User: The target is a ubiquitin-like domain-containing protein from an unclassified Candidatus Arthromitus, possibly just one domain of it, and the binder is an antibody Fv.

Target sequence: MVYIQVCIPEKNRIYDFKISTQLNIATLKSLILEAVYNVKYDNEFIRENYLFLSFNDNKKLEDDLTIDDYAIHNGEKFLLI

Starting Fv: VH: EVKLLESGPGLVQPSQTLSLTCTVSGFSLTDYGVSWVRQPPGKGLEWIAAITRSGRTFYNSALKSRLSINRDTSKSQVFLKMNSLQTEDTAIYFCTRIQGTSAFDYWGPGTMVTVSS VL: DIQMTQSPPSLSASLGDKVTITCQASQDIEGWVAWYQQKPGKAPRQLIRYSSFLSLGTPSRFSGSGSGRDFSFSISNVASEDIASYYCLQSYDGYTFGAGTKLEIK

A model of the two together, with the target as the first chain:
């Protein structure tokens, strides 16, 4: 498990999540969208409308890679835009 | 500055294929999707097709059999093709940028397409 | 497919009035509704996103509300520059516009 911060500018808020490091980025985006926007988990149409970026360098995280693939640390900050 | 600009043939004949191009600037097509929306004269807005930032495509179900949307990310262009044109396809065609909860946040000025024999 | 039933099809208002336009979705779409203004000969302009959030540059006299299936858009203190057609858009599954509402000032 790792905890992360996700900044969602559309909401003008930062959200804290505790997540499995085995999740891929697509699944992570779906979980965030469900928690924040109450979107059904399997709504791929909506998920396709969002980028998940590292906060520090704005580098895109690829949907098919995992938290472990990016070596994400506790407290790391991201953008969902 | 985000901009979208439509270009197309203006006048086409029934049964021909419409080819439209949306040229974008101020953003990358790998970061934002693009959609096509049309408006017949004096009528409302109708969504046609979208291509997402990952290249996945979605179509208005009533038109899907006649539509194809593609892109060239290196040229910042999105292409719409519509087969088997009829006079009912006469409309202004807009391209739009897709973003999260905003849906269509930026619009081009539109290009008029007239389908007439 | 998700249908959006927009009403009324037209409105006539006096300067300073409050007007309200509604859209009803054929299913629960949570809050995935945007509202657009279109003046004759122009591209639409987004005023409201995600049911109730003002888009950049939208005057505060515009407002949106609703969730689930029933959505409202209001203009308080109607001004002459508000003469336009207004459309709702759902973005929950595909994209569907409402039929539009034409606002005139009498």
């Amino acid at each position: 498990m790792v905890y992360i911060q996700v900044c969602i500018p559309e909401k003008n808020r930062i959200y804290d999540f505790k997540i499995s490091t085995q999740l891929n980025i697509a699944t992570l985006k779906s979980l965030i969208l469900e928690a924040v926007y109450n979107v059904k988990y399997d709504n791929e149409f909506i998920r396709e409308n969002y980028l998940f970026l590292s906060f520090n360098d704005n580098k895109k995280l690829e949907d098919d890679l995992t938290i472990d693939d990016y070596a994400i640390h506790n407290g790391e900050k991201f953008l969902l835009i | 500055e985000v901009k979208l600009l439509e270009s197309g043939p203006g006048l086409v004949q029934p049964s021909q294929t419409l080819s439209l191009t949306c040229t974008v600037s101020g953003f990358s097509l790998t970061d934002y999707g693009v959609s096509w929306v049309r408006q017949p004269p004096g009528k409302g807005l109708e969504w046609i097709a979208a291509i997402t930032r990952s290249g996945r495509t979605f179509y208005n179900s009533a038109l899907k059999s006649r539509l194809s949307i593609n892109r060239d990310t290196s040229k910042s262009q999105v292409f719409l093709k519509m087969n088997s044109l009829q006079t009912e396809d006469t409309a202004i065609y807009f391209c739009t940028r897709i973003q999260g909860t905003s849906a269509f946040d930026y619009w081009g000025p539109g290009t008029m397409v007239t389908v007439s024999s | 497919d998700i249908q959006m039933t927009q009403s009324p099809p037209s409105l006539s208002a006096s300067l300073g009035d409050k007007v309200t336009i509604t859209c009803q979705a054929s299913q629960d779409i949570e809050g995935w509704v945007a509202w657009y203004q279109q003046k004759p000969g122009k591209a639409p302009r987004q005023l409201i996103r995600y049911s109730s959030f003002l888009s950049l540059g939208t005057p505060s006299r515009f407002s949106g509300s609703g969730s689930g299936r029933d959505f409202s858009f209001s203009i308080s203190n109607v001004a002459s520059e508000d003469i336009a057609s207004y459309y709702c858009l759902q973005s929950y599954d595909g994209y569907t516009f409402g039929a539009g509402t034409k606002l005139e000032i009498k």

Where is the site?

Advisor: It spans the target's helical residues Glu10, Tyr37, Glu44, Phe45, Ile46, Glu48 and Asn49, strand residue Leu51, and loop residues including Tyr50, Lys60 and Asp63. Numbering is sequential along each chain; binder residues carry VH or VL, and all others are the target's. Every structure and binding effect here is computed, not measured.

User: What happens with VH aspartate 31 to tryptophan, VH threonine 52 to asparagine and VL tryptophan 32 to valine?

Advisor: Together they give a poorer predicted binder. In the starting design, VH Asp31 pairs with Lys60, VH Thr52 hydrogen-bonds to Glu48, and VL Trp32 lies against Tyr37, Val39, Ile46 and Tyr50. The variant cannot be placed reliably, and no single substitution can be blamed.

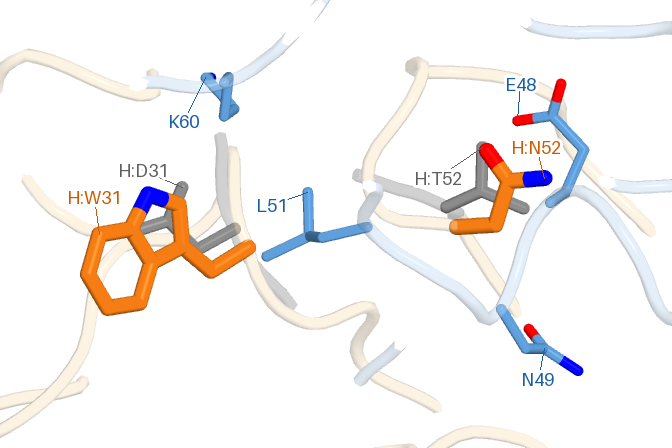
VH aspartate 31 to tryptophan and threonine 52 to asparagine, overlaid on the earlier pose near Glu48 and Lys60, with old side chains gray, new ones orange and target residues blue. The close-ups each come from a single predicted structure, whose polar contacts are dashed; some don't hold up in repeat predictions, and the text doesn't count them.

User: And VH arginine 56 to lysine?

Advisor: Predicted affinity is about unchanged. Lysine keeps the salt bridge to Glu44 and the contact with Glu48, so either positive side chain seems to serve, although some contacts elsewhere lapse. The starting design remains the incumbent, the best so far.

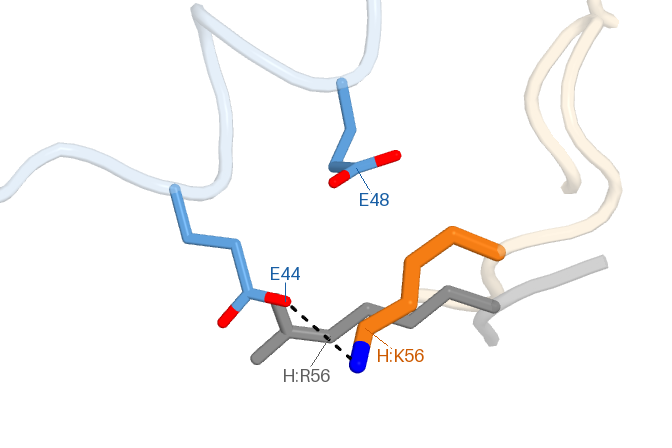
VH arginine 56 to lysine, beside Glu44 and Glu48.

User: What about VH isoleucine 98 to histidine?

Advisor: That is a predicted gain, and it becomes the incumbent. In CDR-H3, isoleucine only rests against Asn49, whereas histidine hydrogen-bonds to it, probably a better match for a polar amide. VH Arg53 and VH Arg56 also add polar contacts, while VH Thr30 and VH Asp31 let go of Lys60.

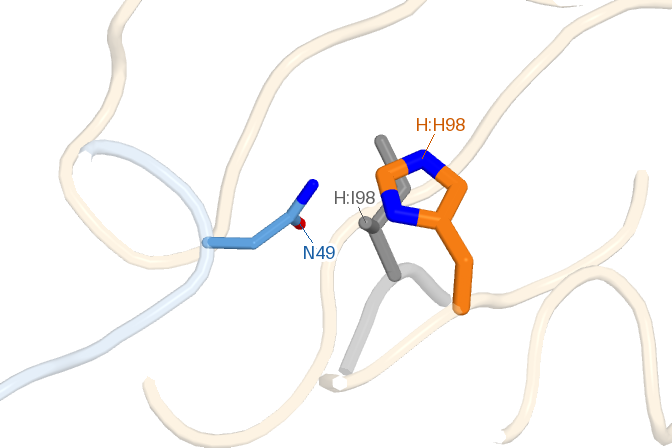
VH isoleucine 98 to histidine, beside Asn49.

User: Next, VL glycine 94 to asparagine?

Advisor: Predicted affinity is lower. Both residues merely graze Phe45 from CDR-L3, so the contacts do not explain the loss.

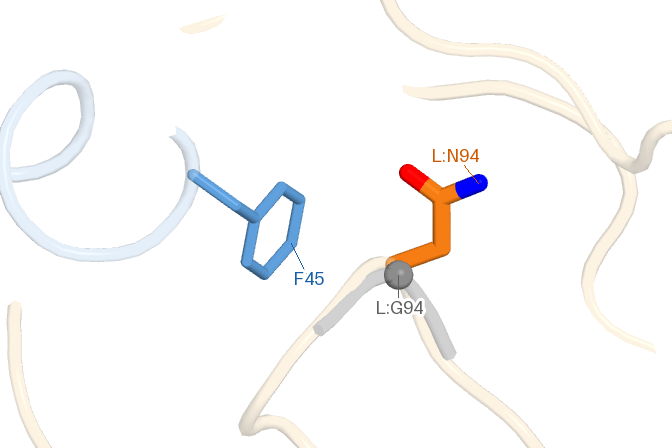
VL glycine 94 to asparagine, near Phe45.

User: How does VL tyrosine 50 to isoleucine fare?

Advisor: It is predicted to be damaging. The CDR-L2 tyrosine lies against Tyr37; isoleucine loses that contact and only brushes Lys11. Despite gains in CDR-H3, the aromatic pairing is probably missed.

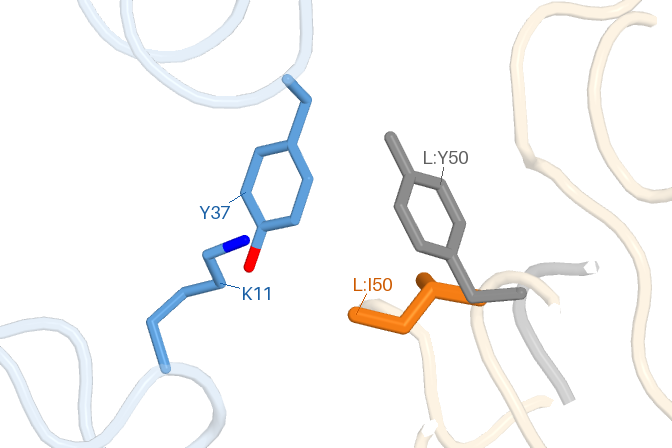
VL tyrosine 50 to isoleucine, with Lys11 and Tyr37.

User: And VH serine 54 to tryptophan?

Advisor: This round brings a large predicted loss. The small CDR-H2 serine hydrogen-bonds to Glu48, and with tryptophan no dependable pose emerges. Losing the hydroxyl and crowding the site are both plausible causes.

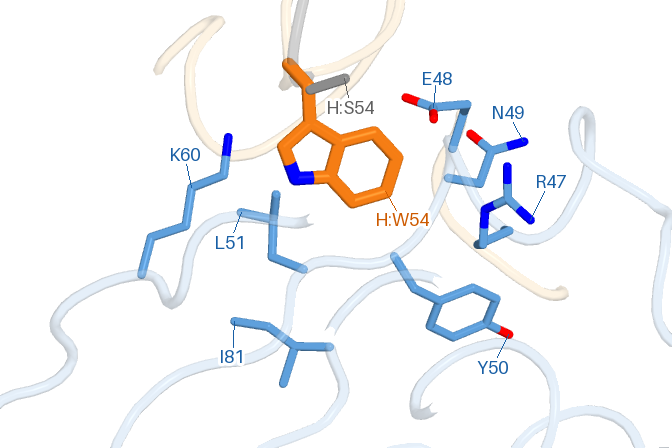
VH serine 54 to tryptophan, overlaid on the earlier pose near Glu48, Asn49 and Tyr50.

User: What of VH threonine 30 to tyrosine, serine 54 to histidine and histidine 98 to leucine?

Advisor: The result is a much poorer predicted binder. VH Thr30 only skims Leu51, but the other substitutions replace the hydrogen-bond partners of Glu48 and Asn49. That may be the cost, though the variant's placement is too uncertain to tell.

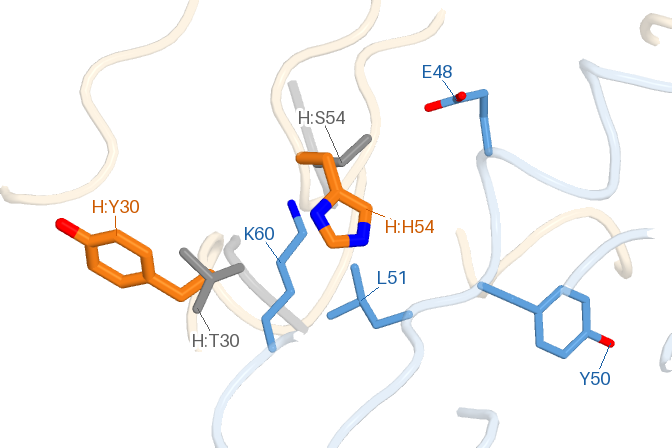
VH serine 54 to histidine and threonine 30 to tyrosine, overlaid on the earlier pose near Glu48 and Leu51.

User: Suppose VH histidine 98 to tyrosine comes with VL tyrosine 92 to leucine and VL glycine 94 to asparagine?

Advisor: They are predicted to destabilize the complex severely. The set replaces the Asn49 partner, removes a ring that covers Val39 and Ile46, and repeats a substitution already unfavorable alone. Without a credible pose, their shares stay unknown.

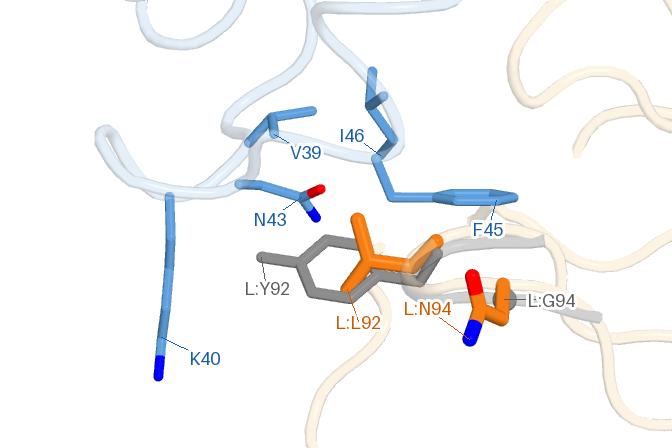
VL tyrosine 92 to leucine and glycine 94 to asparagine, overlaid on the earlier pose near Val39, Phe45 and Ile46.

User: And VL glutamate 30 to valine, tyrosine 92 to leucine and aspartate 93 to asparagine?

Advisor: This combination is predicted to be advantageous and becomes the incumbent. VL Val30 keeps the contact with Asn38, and VL Asn93 stays marginal to Phe45. VL Leu92 retains the backbone hydrogen bond to Asn43 but gives up Val39, Lys40 and Ile46, while the salt bridge from VH Asp31 to Lys60 returns. Shedding negative charge may help against an acidic site, but no substitution is isolated.

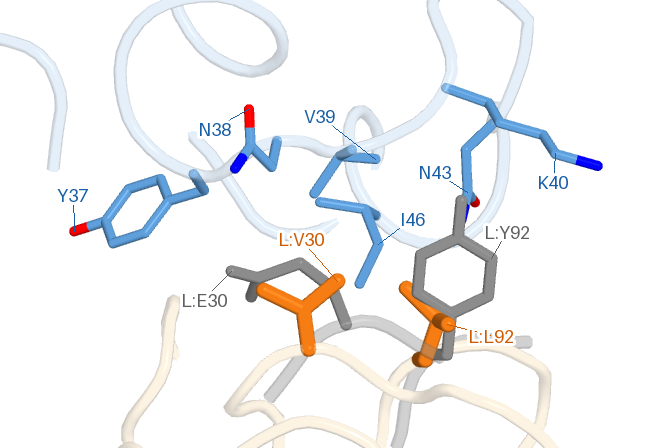
VL tyrosine 92 to leucine and glutamate 30 to valine, near Asn38, Val39, Asn43 and Ile46.

User: What about VH tyrosine 32 to leucine, arginine 53 to phenylalanine and glycine 100 to valine?

Advisor: Predicted affinity is far lower. In the incumbent, VH Tyr32 touches Leu51, VH Arg53 forms a salt bridge with Asp63, and VH Gly100 bonds backbone to backbone with Asn49. The variant has no trustworthy pose; hydrophobic replacements may suit these polar contacts badly.

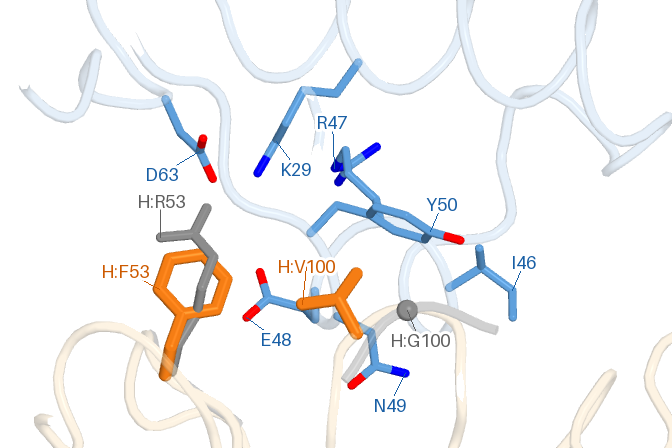
VH arginine 53 to phenylalanine and glycine 100 to valine, overlaid on the earlier pose near Asn49 and Asp63.

User: And VL glycine 94 to methionine?

Advisor: It is predicted to be tolerated, with no clear change, so the incumbent stays. Methionine settles against Phe45, which glycine hardly reaches. There seems to be room here, but added contact need not bring a gain.

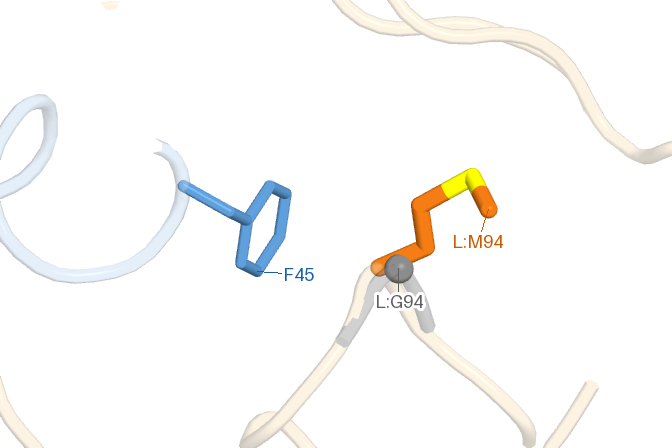
VL glycine 94 to methionine, beside Phe45.

User: How about VH threonine 30 to lysine, VH threonine 52 to serine and VL leucine 92 to asparagine?

Advisor: They make a poorer predicted binder. VH Ser52 and VL Asn92 preserve the bonds to Glu48 and Asn43, but VH position 30 loses its backbone hydrogen bond to Lys60, and VH Arg56 now sits near Arg47. Like-charge repulsion may contribute, though the substitutions cannot be separated.

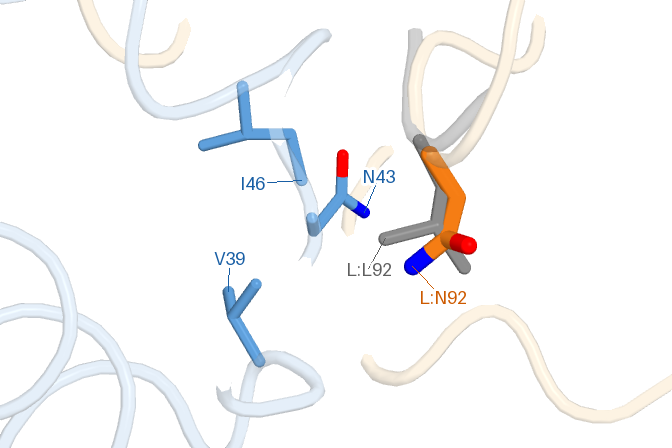
VL leucine 92 to asparagine, near Val39, Asn43 and Ile46.

User: And VH serine 102 to aspartate?

Advisor: That is a predicted loss. Serine lightly touches Glu10, aspartate makes no lasting contact, and VL Arg49 loses its hydrogen bond to the Glu10 backbone. A carboxylate is probably unwelcome near that glutamate.

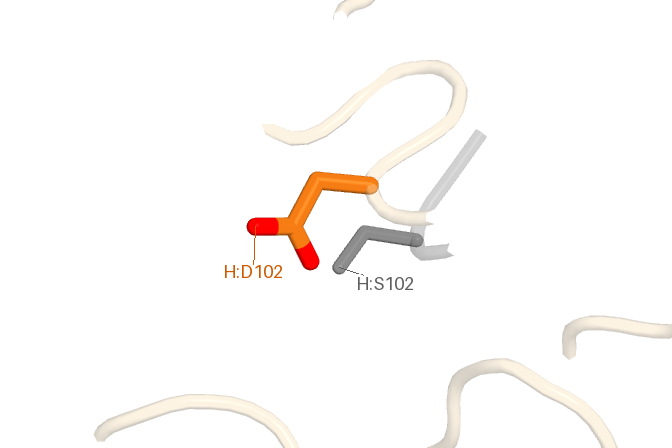
VH serine 102 to aspartate, with no target residue close enough to draw.

User: What does VH glycine 100 to valine do alone?

Advisor: It is predicted to be very damaging. Valine reaches Tyr50 and Ile81, but the backbone bond to Asn49 goes, as do those from VH Thr52 to Glu48 and VL Arg49 to Glu10. A branched side chain probably keeps the loop from seating closely, which could also account for much of the earlier loss involving this substitution.

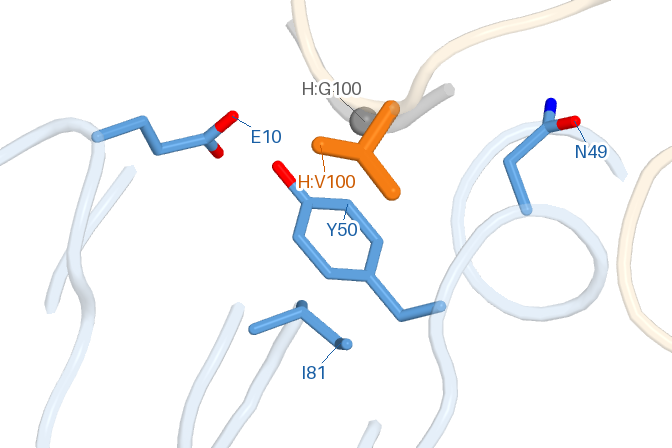
VH glycine 100 to valine, among Glu10, Asn49, Tyr50 and Ile81.

User: And VH arginine 53 to leucine, with VL tyrosine 50 to methionine and VL tyrosine 95 to leucine?

Advisor: Predicted affinity is much lower. These remove the charge paired with Asp63, the ring against Tyr37, and a tyrosine that touches Phe45 and hydrogen-bonds to Asn49. The model cannot position the variant with confidence, so any of these may matter.

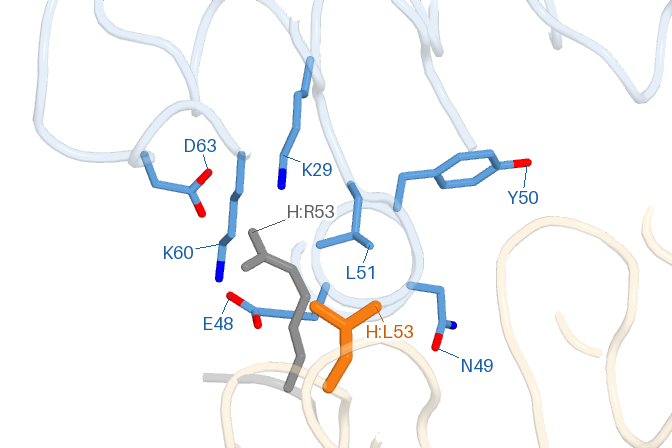
VH arginine 53 to leucine, overlaid on the earlier pose near Lys29, Leu51, Lys60 and Asp63.

User: What about VH phenylalanine 104 to leucine?

Advisor: It yields a better predicted binder and the new incumbent. Neither residue has a persistent target contact, so the interface offers no explanation; an indirect effect on CDR-H3 shape is possible.

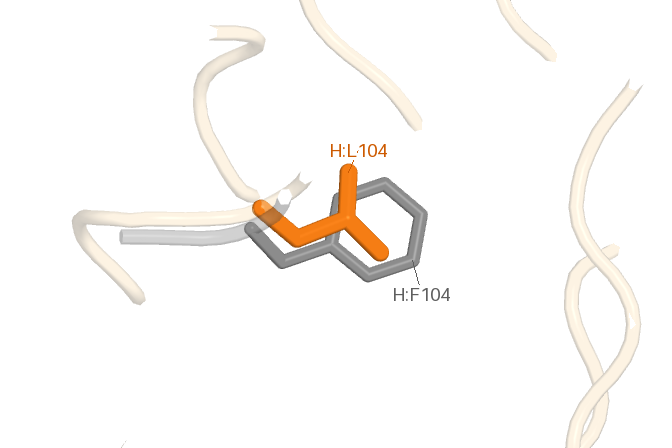
VH phenylalanine 104 to leucine, with no target residue close enough to draw.

User: And VH aspartate 105 to glutamate, with VL leucine 92 to tyrosine and VL glycine 94 to proline?

Advisor: Together they are predicted to stabilize the complex, and they are kept. The restored VL Tyr92 again covers Val39 and Ile46 and hydrogen-bonds to the Lys40 backbone. VL Pro94 and VH His98 now lean on Phe45, although VL Tyr95 loses its bond to Asn49. VH position 105 stays clear of the target. Fuller hydrophobic coverage may explain the gain, but the credit cannot be divided.

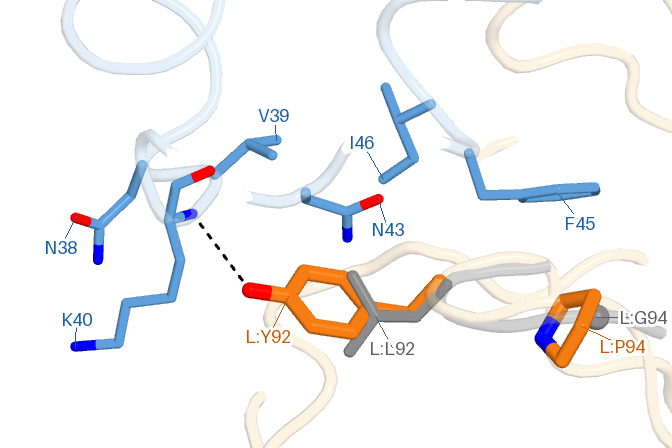
VL leucine 92 to tyrosine and glycine 94 to proline, near Val39, Lys40, Phe45 and Ile46.

User: Which design is best overall?

Advisor: This last incumbent, a far better predicted binder than the start, with a confidently modelled interface. Its changes are VH His98, Leu104 and Glu105, and VL Val30, Asn93 and Pro94.

Final Fv: VH: EVKLLESGPGLVQPSQTLSLTCTVSGFSLTDYGVSWVRQPPGKGLEWIAAITRSGRTFYNSALKSRLSINRDTSKSQVFLKMNSLQTEDTAIYFCTRHQGTSALEYWGPGTMVTVSS VL: DIQMTQSPPSLSASLGDKVTITCQASQDIVGWVAWYQQKPGKAPRQLIRYSSFLSLGTPSRFSGSGSGRDFSFSISNVASEDIASYYCLQSYNPYTFGAGTKLEIK

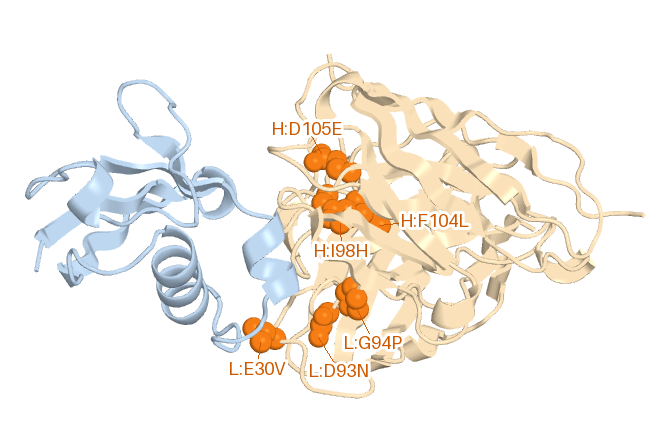
The whole final complex, with the target pale blue, the binder pale orange and side chains that differ from the start as orange spheres.

User: So what does this target want from a binder?

Advisor: The predictions favor aromatic cover over its hydrophobic surface: VL Tyr50 against Tyr37, VL Trp32 and VL Tyr92 over Val39 and Ile46, and VH Phe58 and VL Tyr95 at Phe45. Of these, only VL Tyr50 is tested alone, and VL position 92 can take leucine in some company.

On the polar side, they favor VH His98 for Asn49, small hydroxyl side chains at VH positions 52 and 54 for Glu48, and arginine or lysine at VH position 56 for Glu44. The best design also keeps VH Thr101 against Glu10, VH Asp31 paired with Lys60 and VH Arg53 with Asp63.

They favor keeping VH Gly100, and argue against bulk at VH position 54, aspartate at VH position 102, asparagine at VL position 94, and trading polar partners wholesale for hydrophobic ones.